Recognition of an ABM domain by a minibinder

An arginine projected from a β-strand of the target, an ABM domain-containing protein from Actinomycetes, offering a backbone to pair with, a long stem to lie against and a charged tip. A 73-residue minibinder was modelled against this site. All structures and binding outcomes described here were computed rather than measured.

Target sequence: MDSHVLVIADVSCSPENAGEFGQVLHEFAAACRAEPGCLSYEVFRSEESPERYVSIERYADAAAFAAHRESGHFREIGLARLMPLTTARDVQMYDPPREVPPAGR

Starting binder: HDLTPAEAAERQRHSARARENRDIAASYGPLTDEVKIEVREDDRYYYFAVTFFAVDGITKVTPNFRIAKGAPI

Predicted structure:
């Protein structure tokens, strides 16, 4: 398919929780990769700020992204285990590419 | 101040997209009423970064999109 939902999540935790955060985040990522609509889920840790992680996620379409947000692992790992450790979260979302309407009228 | 029909239609689609994007952003949690809009442009597009802020004080969600300027010349 030539369109998908791209999500870039920039998340931070307290420095003392960075190891635990990373372990839980990798567990979350593994569950996300098992979703039929998840095309990829990559996790990166900042070398200079080890309490900061970035995920780059691709979902087949908006419905796949909605299924991700409704999943059991989103609730049980994302909301229940990651969010309590999170101190800052900046989520960049790119809608599925829509063709710009023809300039005609 | 007068918009051409094409410009008016584009503004209306942008308003609908903004509502849709707020609904998507709200899937990350309840949002405040604060919205930050950053716009930049080149000769073909307006580029929008629309930031929504969650009530938790730690989460913000920024959908990005672009809208073509009128007909190409």

That arginine was target R89. Binder residues 58 to 64 ran alongside it, pairing backbones with target R89, V91 and M93, while the binder's second helix laid I24 and Y28 against the neighbouring surface. Each step altered the best design so far, called the reference, and was compared with it.

The first step made A68→P in the binder's third strand, where alanine had no lasting contact with the target. The variant showed improved predicted binding and became the reference. Proline rested against target V100, and binder N64 gained a hydrogen bond to the backbone of target M93. The ring probably supplied nonpolar contact and may have stiffened the chain.

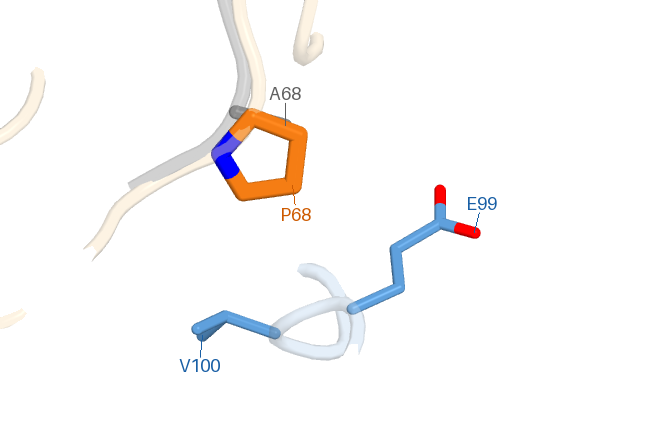
A68→P beside target E99 and V100, with the old side chain gray, the new one orange and target residues blue. Dashes in these pictures mark polar contacts in a single prediction; a bond that most other predictions lack is treated as absent in the text.

Next came V55→N, at a binder loop position that did not steadily engage the target. Where this change was made, predicted affinity fell steeply. No reliable bound arrangement emerged, and the earlier contacts did not explain the loss.

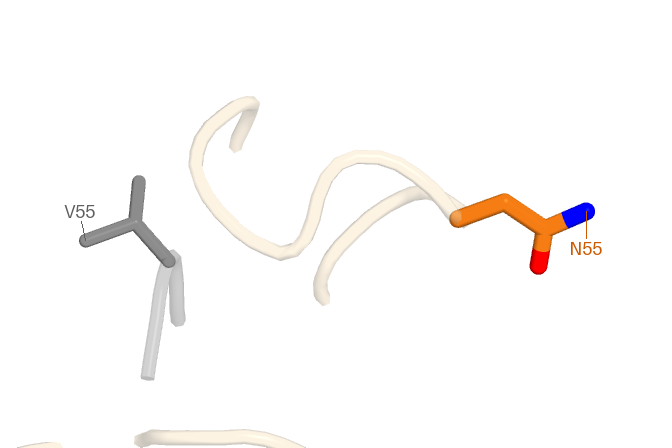
V55→N overlaid on the reference pose, with no target residue near enough to draw.

T59→W + K60→D altered the binder's pairing strand. T59 had leaned on target R89, while K60 had paired backbones with target R89 and V91 and formed a salt bridge with target D90. Following these changes, the complex showed severely impaired predicted binding, and its geometry became uncertain. Aspartate may have repelled target D90, or tryptophan may have crowded the strand; the two effects were not separated.

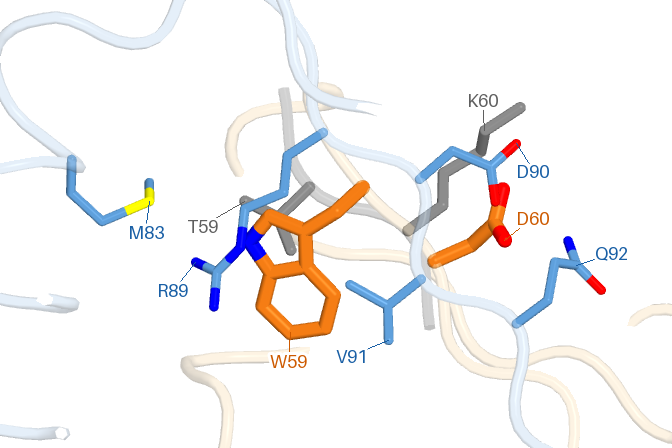
T59→W + K60→D on the reference pose, with target M83, R89, D90, V91 and Q92.

D23→Y + Y28→F lay in the binder's second helix. D23 had only grazed target R69, whereas Y28 had nestled against target F74, R89 and V91. The binder with both changes was predicted to underperform the reference by far, and could not be placed reliably. Either the lost hydroxyl at position 28 or the added bulk at 23 could have been responsible.

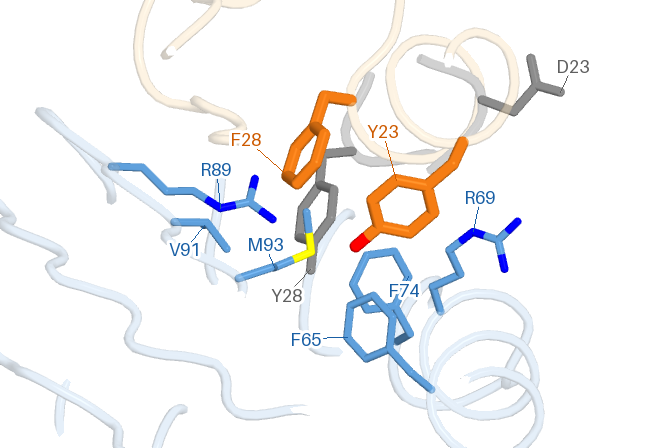
D23→Y + Y28→F on the reference pose, with target F65, R69, F74, R89, V91 and M93.

S27→A trimmed a binder serine that had touched and hydrogen-bonded to target R69. This change in the second helix greatly weakened predicted binding, leaving no dependable model of the complex. Alanine lacks only serine's hydroxyl and generally suits helices, so the lost hydrogen bond was the likely cause.

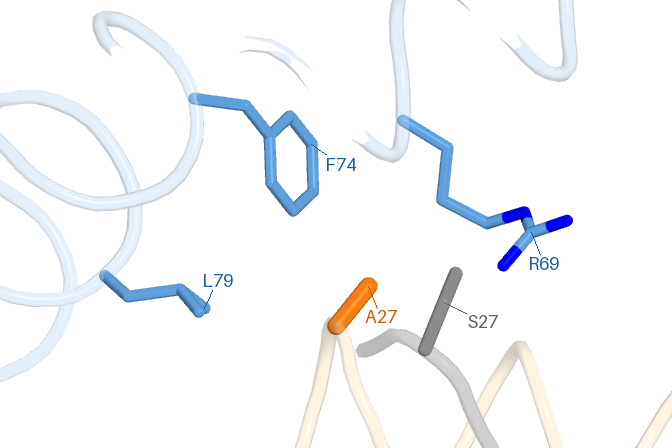
S27→A with target R69, F74 and L79.

H14→N + I58→P combined changes in the binder's first helix and a loop. H14 had no regular target partner, but I58 had lain against target M83, T86 and T87 and paired with the backbone of target R89. The variant showed sharply reduced predicted binding, with no clear placement. Proline lacks an amide hydrogen and restricts the backbone, so it may have disturbed both pairing and packing, although it was not tested alone.

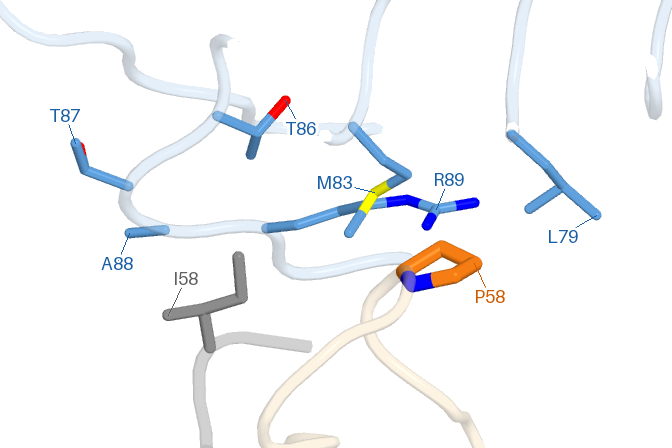
I58→P on the reference pose, with target L79, M83, T86, T87, A88 and R89.

F65→K replaced a residue of the binder's third strand that had merely brushed target D95. With lysine there, computed affinity dropped sharply, despite the nearby negative charge. The bound arrangement was unresolved, and so faint an original contact did not account for the result.

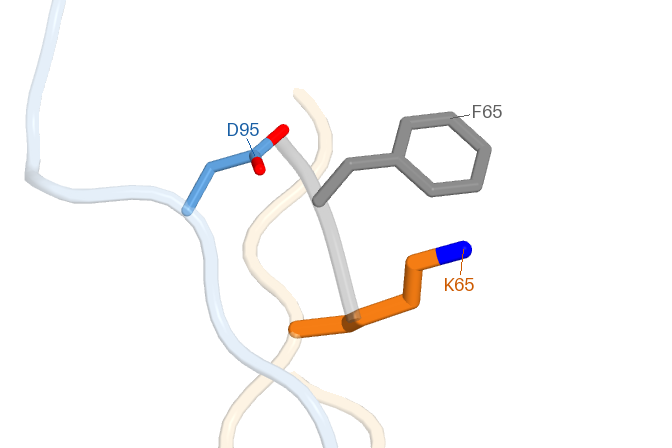
F65→K on the reference pose, beside target D95.

Y28→E + P68→I replaced the binder tyrosine lying on target F74, R89 and V91, together with the proline touching target V100. Following these changes, modelled binding was badly impaired, and no trustworthy complex emerged. Glutamate probably suited the largely nonpolar patch poorly, though losing proline could have contributed.

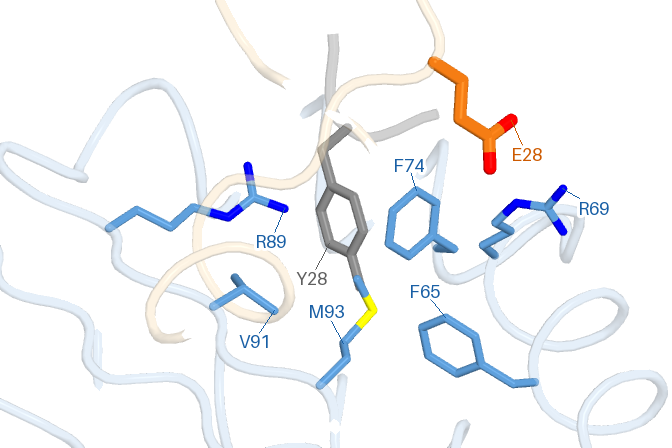
Y28→E on the reference pose, with target F65, R69, F74, R89, V91 and M93.

Y28→K + P68→H exchanged the same two binder residues, with the same contacts at stake. This binder was predicted to fall far short of the reference. Its position was uncertain, but lysine would plausibly have brought positive charge close to target R69 and R89. The share due to histidine was unknown.

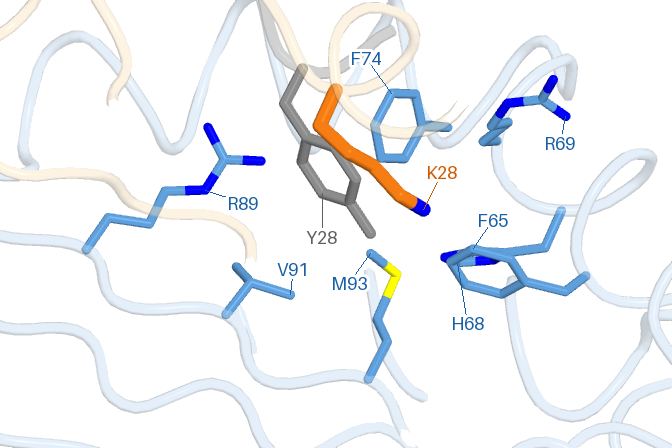
Y28→K on the reference pose, with target F65, H68, R69, F74, R89, V91 and M93.

Y28→K was then made alone, withdrawing the ring from target F74, R89 and V91 while retaining binder P68. This single helix change greatly weakened predicted binding and gave no convincing placement. Lysine was therefore sufficient for a large loss, probably through missing aromatic packing and perhaps also charge repulsion.

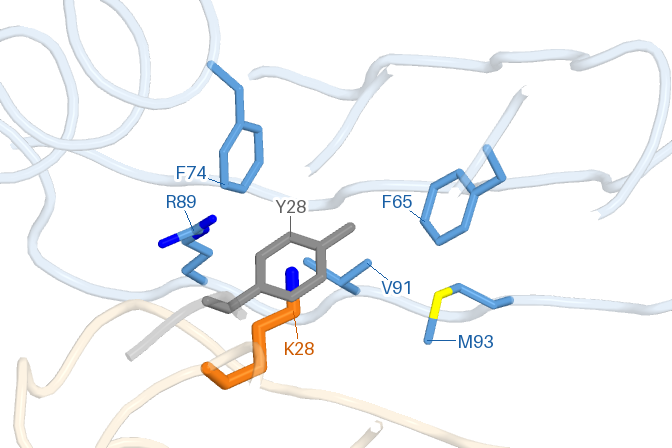
Y28→K on the reference pose, with target F65, F74, R89, V91 and M93.

I58→M changed the binder loop residue seated against target M83, T86 and T87. The variant showed greatly reduced predicted binding and no well-defined complex. Methionine is also hydrophobic and keeps the backbone amide, which suggested that this site favored the branched shape of isoleucine.

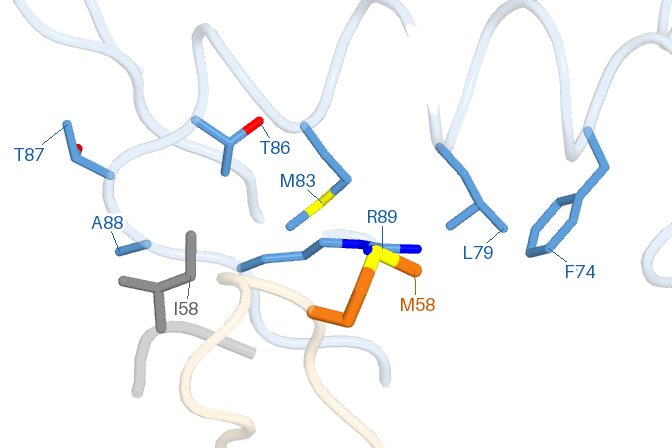
I58→M on the reference pose, with target F74, L79, M83, T86, T87, A88 and R89.

N64→H lay further along the binder's pairing strand, where asparagine had hydrogen-bonded to target Q92 and the M93 backbone and rested on target Y94. Where this change was made, predicted affinity climbed, and the variant became the reference. Histidine kept all three partners and added backbone pairing with target D95, although one hydrogen bond to target M93 and the packing of binder K60 on target D90 were lost. The ring may have settled the strand so that its pairing extended further.

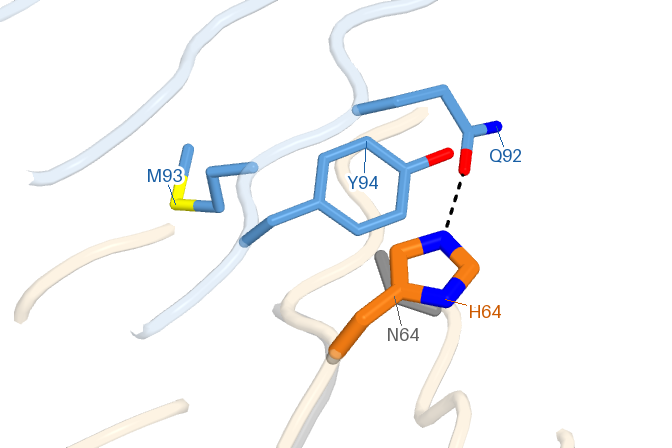
N64→H with target Q92, M93 and Y94.

Y28→E was next made alone. In this reference, binder Y28 had contacted target F74, R89, V91 and M93 and made a hydrogen bond to R89 involving the backbone. Following the change, the complex showed strongly impaired predicted binding. Glutamate lay against target R69 and formed salt bridges with both R69 and R89, but the ring's contacts vanished. Binder I24 also lost contact with target R69, and binder T59 its hydrogen bond to target R89. Complementary charge apparently could not replace aromatic packing.

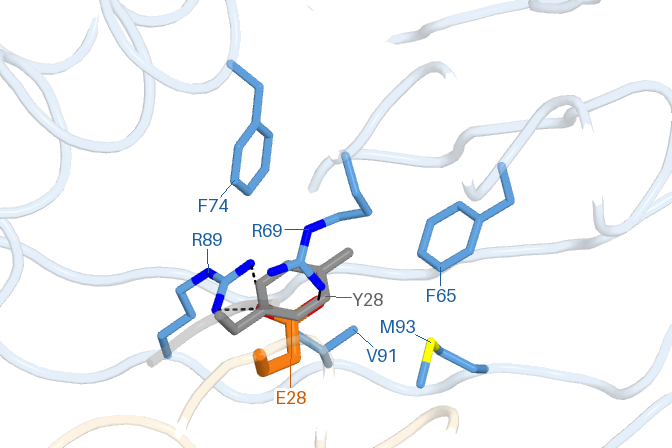
Y28→E with target F65, R69, F74, R89, V91 and M93.

I24→Y + Y28→I swapped two residues of the binder's second helix. I24 had touched target R69 and M93, and Y28 the patch around target F74 and V91. The swapped binder was predicted to underperform the reference by a wide margin. Its Y24 found no stable partner, and its I28 only skimmed target R69 and R89. Other losses included the salt bridge from binder R17 to target D95 and the contact of binder I58 with target M83. The surface seemed to require particular shapes in particular places, since composition was unchanged.

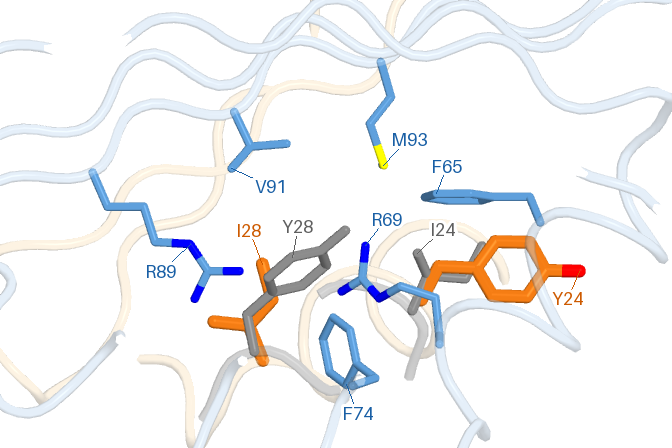
I24→Y + Y28→I with target F65, R69, F74, R89, V91 and M93.

R44→E reversed a binder charge that had no persistent contact with the target. This loop change left predicted binding about as it was and was not retained. Glutamate likewise found no partner, which probably explained the tolerance, although binder R66 lost its contact with target P97.

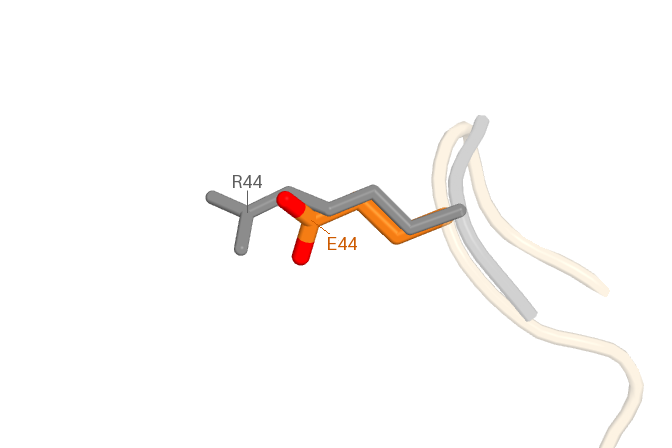
R44→E, with no target residue near enough to draw.

Q12→M + H14→N altered two residues of the binder's first helix, neither in sustained contact with the target. The variant showed improved predicted binding and became the reference. Neither new residue engaged the target steadily, so contacts did not explain the gain, and neither change could be credited alone.

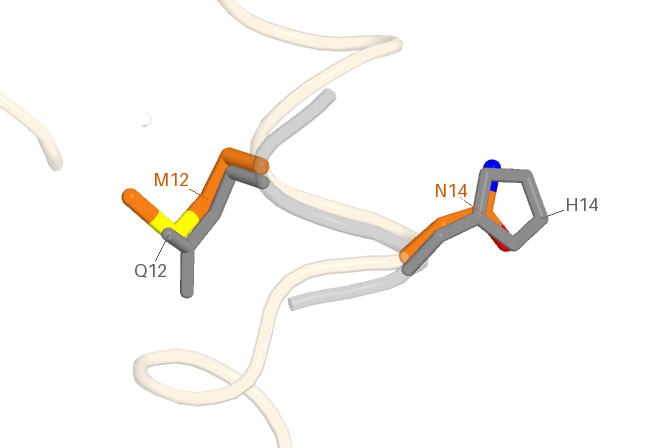
Q12→M + H14→N, with no target residue near enough to draw.

The best design thus carried Q12→M + H14→N + N64→H + A68→P. Its interface was confidently modelled, and it was predicted to bind far better than the starting binder.

Final binder: HDLTPAEAAERMRNSARARENRDIAASYGPLTDEVKIEVREDDRYYYFAVTFFAVDGITKVTPHFRIPKGAPI

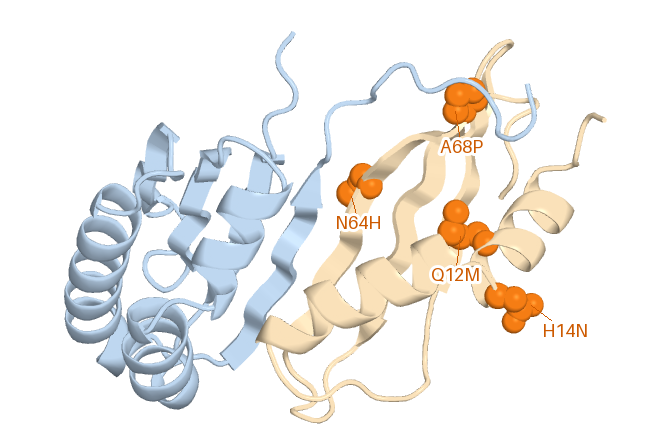
The final complex, with the target pale blue, the binder pale orange and side chains differing from the start as orange spheres.

Overall, the predictions favored a binder strand paired with target R89, V91, M93 and D95. Along that stretch of the binder, they favored branched isoleucine at 58, histidine at 64 against target Q92 and Y94, and proline at 68. Binder T59 and K60 complemented target R89 and D90, though they were tested only together. On the binder's second helix, the preferred arrangement was tyrosine at 28 over target F74, R89, V91 and M93, a small hydroxyl at 27 for target R69 and, less certainly, isoleucine at 24. The predictions argued against either charge at 28, methionine at 58, and polar replacements for binder V55 and F65, which mattered despite having little contact with the target.